Scientist: The target is an SRPBCC family protein from Marmoricola endophyticus: MTFAAPPEEVFDYLADPRNRPAWQTSLRAVKMLDEDGPRVGQRWRDLTWAGVRPHMRITQLQRPTLWAETGSWFGVSADLTLRFEPEGAGTAVSVEMDVRGTGPWRWPAGLADRLADGAVAGDLRRAADLLGGSSAR

The starting design is a 70-residue minibinder: SELKERSLRLLRLLAEIVEDKFGENGRSVVESIERPIKKLEDAPDDDEEAIRKAAFAAVALRALLEMIGV

The two are predicted to dock like this:
Amino acid sequence: MTFAAPPEEVFDYLADPRNRPAWQTSLRAVKMLDEDGPRVGQRWRDLTWAGVRPHMRITQLQRPTLWAETGSWFGVSADLTLRFEPEGAGTAVSVEMDVRGTGPWRWPAGLADRLADGAVAGDLRRAADLLGGSSAR
Amino acid sequence: SELKERSLRLLRLLAEIVEDKFGENGRSVVESIERPIKKLEDAPDDDEEAIRKAAFAAVALRALLEMIGV
């Protein structure tokens, strides 16, 4: 996925959970649990429109090249990794998402895992549109 | 039963959402959803265990798709 902004700008926008409701349409809001950040271990809750409210935490943070988070909700966990590389005057962002489930969650988590990279890529296209508009002013 | 019909409706809706959003990239997921649909369609109305399992599968899948932004 290509963004029309430099890596530091793209990283700072995507890595801030407070921006996420603007580009991930399933999210109504986020609730920050730790005000100090960005840092590895910083926590928040995603608040989806359907009431799924995973506990979220930063797991890796290397500005402006690597960001990772984990989310958990009942018997499900999900890990998201974003890698940022310069591409001309812009940024190429690659995504990897893994969704895992335990017990009765295994089957539905496996289906979600097969869709996860595509779903995140779709949301990132929306983010790229927002940053392109913002960058152009 | 009412639970059976609600679960079938939800599973069919989820298959449609996946197909609409992902096309060929969602085909294996759509095919995997069709298995519990077929099992539920074939289950007698008094097969409470089959109905309960399909109901959980439908609700759980909806929640997980929401979690990943579908």

How does it sit?

Colleague: Binder helices 1 and 2 lie against the target's helical stretch around L111, R114 and L115. Helix 3 runs from the target's W105 and W107 toward V52 and V76, with the binder's I68 nestled among M97, A112 and A116. These structures and all the outcomes are model predictions, so experiments might show something different.

Scientist: Does A63H gain or lose predicted affinity against the start, our running best?

Colleague: It loses. In helix 3, histidine keeps alanine's contact with the target's W73 and adds V52, but the binder's E66 loses T48 and a hydrogen bond to A50. The ring may displace its neighbours.

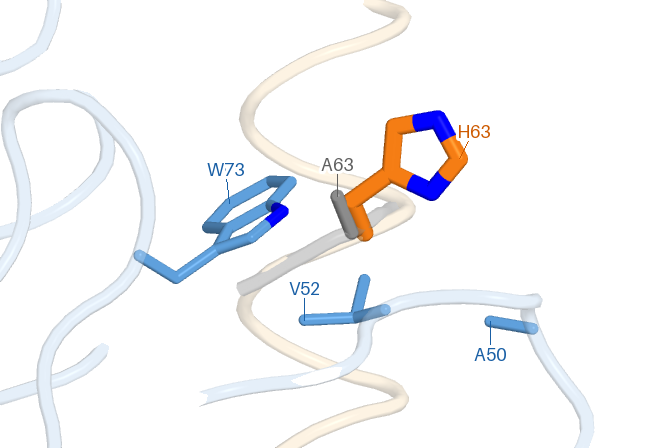
A63H near the target's A50, V52 and W73, with the old side chain gray, the new one orange and target residues blue. Here and below, any dashes link polar atoms that lie close in one sampled model; only those that persist from model to model count as bonds in the text.

Scientist: True or false: I33S, in helix 2, binds about as well as the running best?

Colleague: False; predicted binding is far worse, with no reliable placement on the target. Isoleucine only grazes the target's W107 and L111, so it may matter more for holding the binder's helices together.

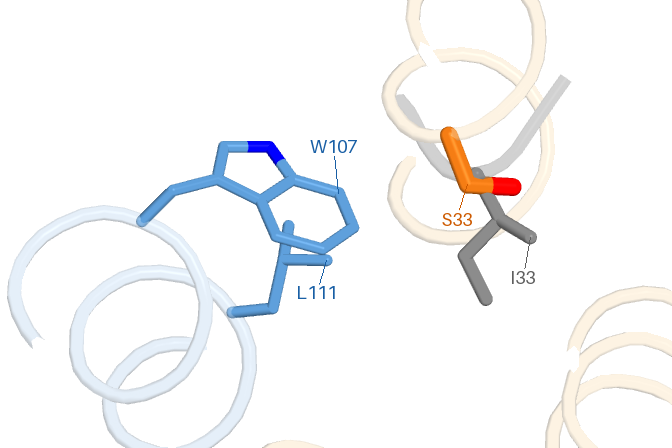
I33S beside the target's W107 and L111.

Scientist: Suppose we introduce F22W, L61W and L64V. Is binding predicted to drop?

Colleague: Yes, steeply, and the pose becomes uncertain. Originally F22 meets the target's L115, L61 meets W107 and L111, and L64 meets V76 and A109. Tryptophans may overfill this snug surface, but no mutation is tested alone.

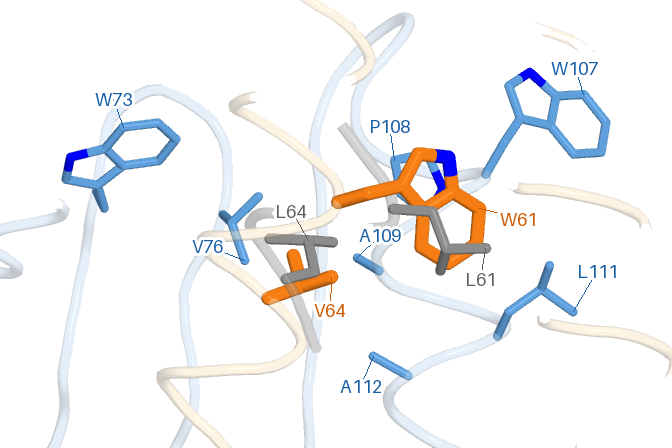
L64V and L61W among target residues including V76, W107, P108 and L111.

Scientist: Do F56W, E66Y and I68M, all in helix 3, gain or lose affinity?

Colleague: The prediction is a loss. W56 adds the target's P108, but Y66 keeps only A50, giving up glutamate's hydrogen bonds to S26, W49 and A50, and M68 loses M97. Those losses plausibly outweigh the addition.

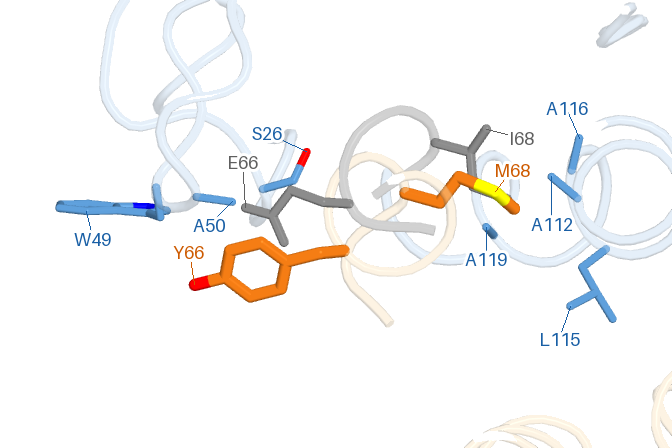
I68M and E66Y with target residues including S26, A50, A112 and L115.

Scientist: My claim is that A57L, L65I and V70L together leave binding level.

Colleague: False; it is predicted to be much weaker. Position 57 trades the target's W107 for P108, position 65 loses its faint touch on L115, and L70 settles against A119. Leucine may be too large at 57, though the mutations can't be separated.

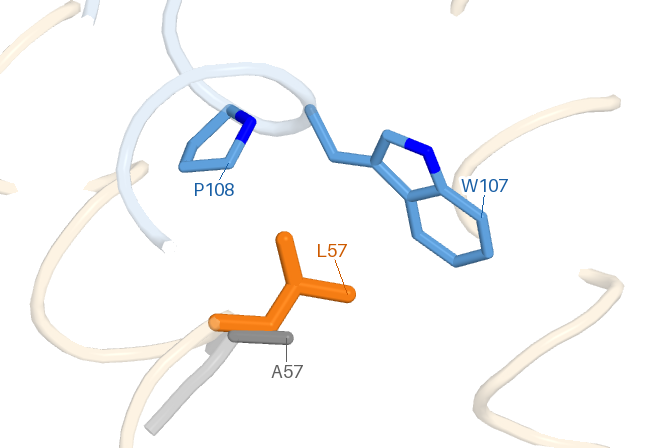
A57L next to the target's W107 and P108.

Scientist: With A57W, A60Y and V70E, should we expect a drop?

Colleague: Yes, a large one, with no dependable pose. The alanines sit close against the target's W107, W105 and P108, probably leaving little room for rings. E70 also puts a charge where valine brushed A119.

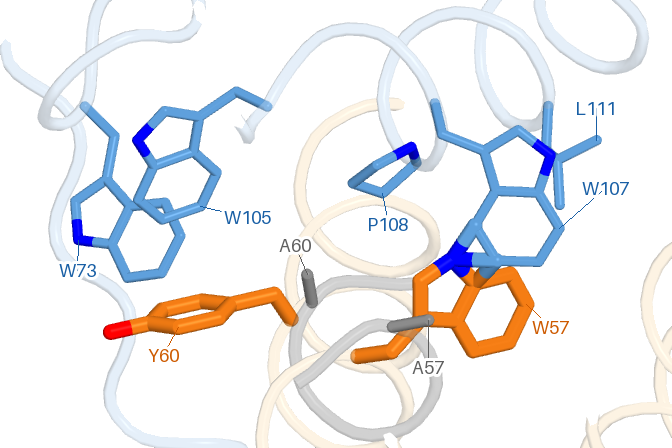
A60Y and A57W with target residues including W105, W107 and P108.

Scientist: Is the design with K21R, V59M and E66A a gain or a loss?

Colleague: A predicted gain, and it becomes the running best. Neither K21 nor V59 had a lasting target contact. In helix 1, R21 now forms a salt bridge with the target's D123 and a hydrogen bond to the A119 backbone, while M59 reaches W105. A66 gives up glutamate's hydrogen bonds but still touches T48 and V52. Any of these could contribute.

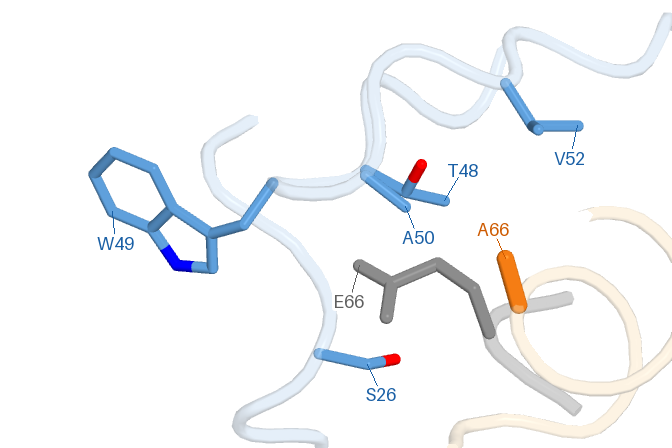
E66A beside the target's S26, T48, W49, A50 and V52.

Scientist: True or false: adding R21L, L61M and G69L makes little difference?

Colleague: False; computed binding is far worse, and the placement is unclear. Leucine cannot make R21's salt bridge, methionine alters the fit against the target's P108 and L111, and L69 adds bulk in a binder loop near S26 and D123.

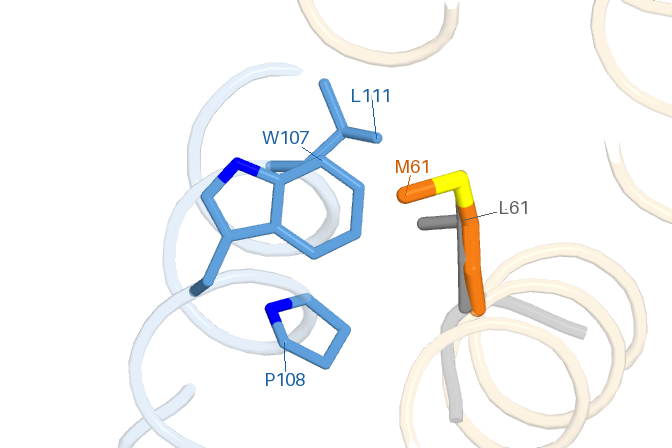
L61M near the target's W107, P108 and L111.

Scientist: Assume A57G, L65Q and A66L instead. Does predicted binding fall?

Colleague: Yes, sharply. G57 scarcely reaches the target's W107, Q65 loses a light touch on L115, and L66 exchanges T48 and V52 for A50. The binder's R21 also loses its salt bridge, and S28 its hydrogen bond to R114, suggesting the whole binder shifts.

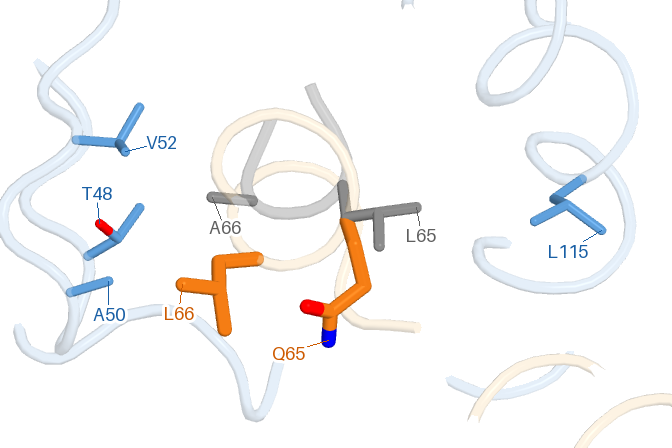
A66L and L65Q with the target's T48, A50, V52 and L115.

Scientist: Does S32D, in helix 2, gain or lose affinity?

Colleague: Neither, by prediction. Aspartate keeps the target's L111 and turns a hydrogen bond with R114 into a salt bridge. The cost of stripping water from the charges may cancel the benefit. We keep serine.

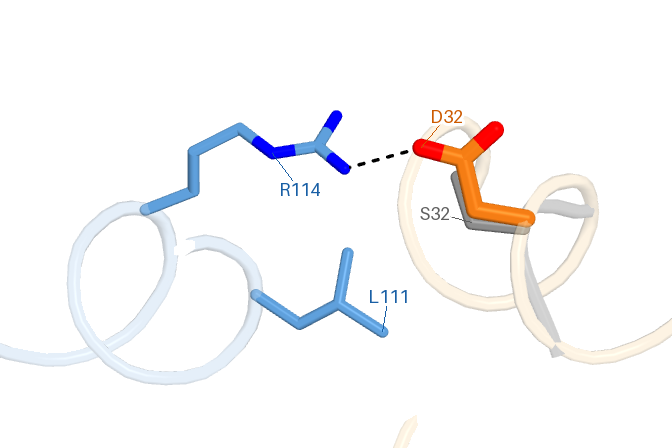
S32D beside the target's L111 and R114.

Scientist: I claim E16Q and the running best bind about equally.

Colleague: True in the model. Neither side chain at this helix 1 position engages the target, so the charge seems unimportant. E16 stays.

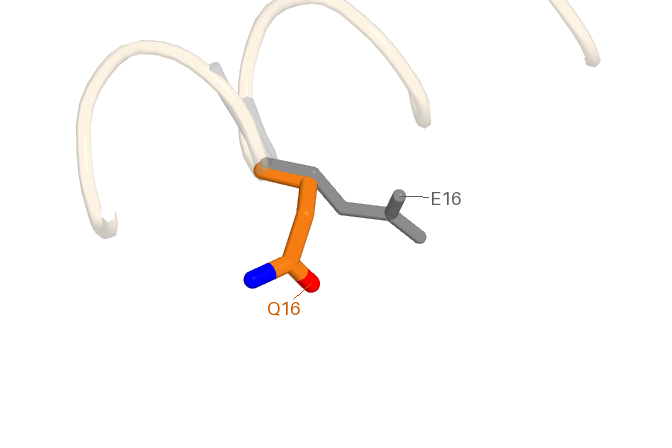
E16Q, with no target residue close enough to be drawn.

Scientist: If we introduce V29L, M59P and L61M, is a drop predicted?

Colleague: Yes, a severe one, with no trustworthy pose. V29 fits against the target's L111, R114 and L115, where leucine may crowd. Proline replaces the methionine touching W105 and probably disrupts helix 3. L61M again shares the blame without being isolated.

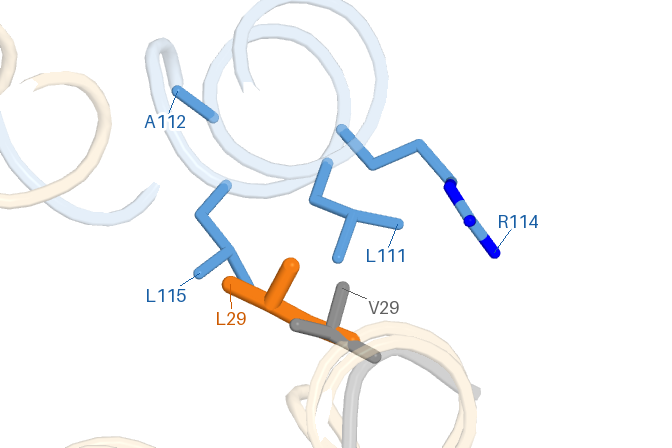
V29L, laid onto the earlier design's pose, with the target's L111, A112, R114 and L115.

Scientist: What about L64S, in helix 3: gain or loss?

Colleague: It gains predicted affinity and becomes the running best. Serine keeps the target's P108 but gives up V76 and A109. Elsewhere, the binder's R62 reaches A50, L65 reaches A112, and A63 swaps W73 for W105, although F22 loses G118 and A66 loses T48. The smaller side chain seems to let the helix reseat.

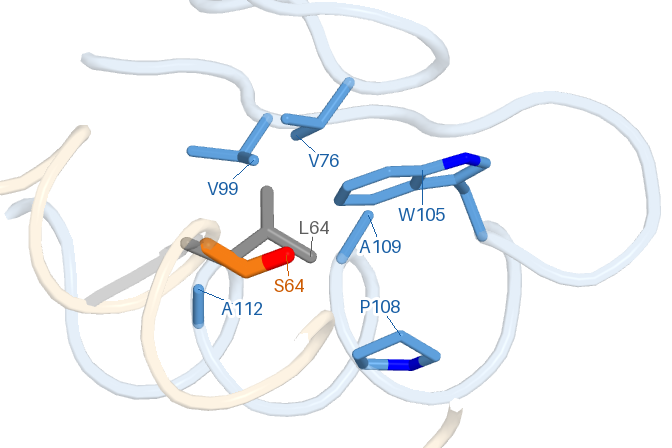
L64S among target residues including V76, P108, A109 and A112.

Scientist: True or false: K53A leaves binding about the same?

Colleague: True, as predicted. Both lysine and alanine at this helix 3 position stay clear of the target, so trimming it appears harmless. K53 remains.

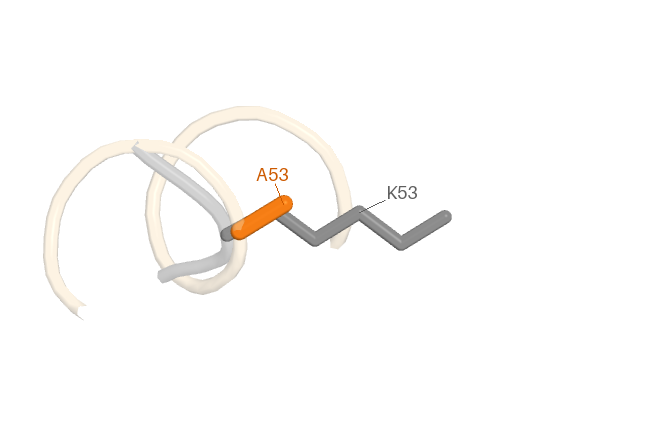
K53A, with no target residue near enough to show.

Scientist: Suppose we make V18L, R21K and R62M. Is binding expected to drop?

Colleague: Yes, greatly, and the pose is unresolved. V18 touches the target's L115, R21 holds A119 and D123, and R62 rests against A50. The starting design docks with lysine at 21, so that reversal seems unlikely to explain everything.

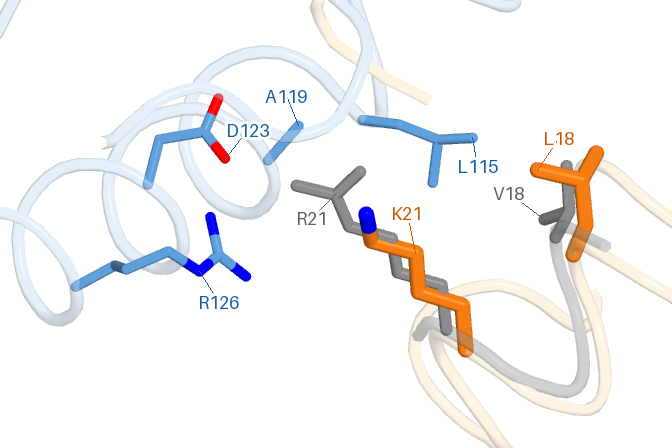
R21K and V18L with the target's L115, A119, D123 and R126.

Scientist: Does I68L gain or lose affinity?

Colleague: It is predicted to lose. Leucine touches the same target residues, M97, A112, L115, A116 and A119, so the contacts don't explain it. Isoleucine's branching may simply fit better.

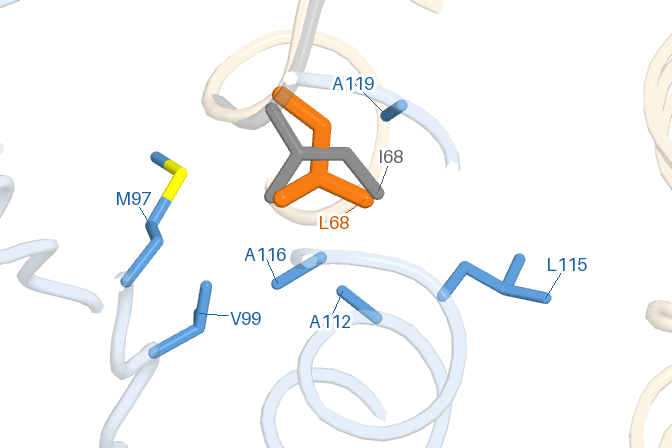
I68L among target residues including M97, A112, L115 and A116.

Scientist: My claim is that A66Y binds about like the running best.

Colleague: False; the prediction is far worse. Alanine touches only the target's V52, while tyrosine adds S26, T48 and A50. More contact need not mean a better fit: the ring probably crowds this spot, consistent with the earlier designs carrying tyrosine or leucine here.

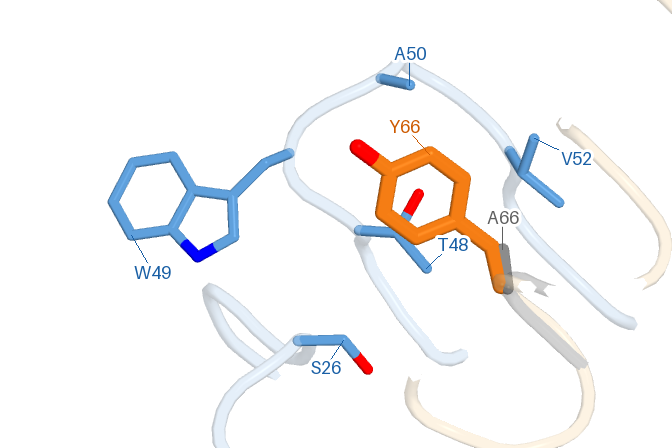
A66Y beside the target's S26, T48, W49, A50 and V52.

Scientist: Which design is best overall?

Colleague: The one carrying K21R, V59M, L64S and E66A, with a confidently modelled interface and far better predicted binding than the start: SELKERSLRLLRLLAEIVEDRFGENGRSVVESIERPIKKLEDAPDDDEEAIRKAAFAAMALRASLAMIGV

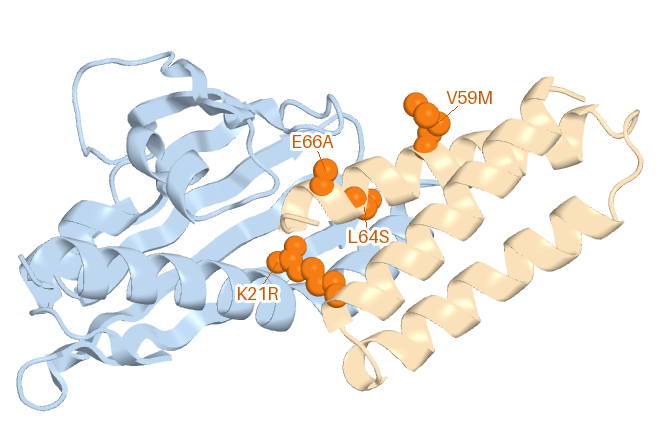
The whole final complex, with the target pale blue, the binder pale orange and the side chains that differ from the start as orange spheres.

Scientist: So what does this target want from a binder?

Colleague: The predictions favor a close, mostly nonpolar fit. Binder V18, F22, V29 and L61 cover the target's helical face around L111 and L115, F56 meets W105, and M67 lies against the strands around V76. Isoleucine is preferred at 68 and over serine at 33. At the polar edge, R21 pairs with the target's D123, while serine or aspartate at 32 suits R114.

Along helix 3, the predictions favor small side chains: serine at 64 and alanine at 63 and 66, and probably at 57 and 60, though those two change only in combinations. Avoid rings at 63 and 66, and be wary of bulk at 57 and 60 or proline within the helix.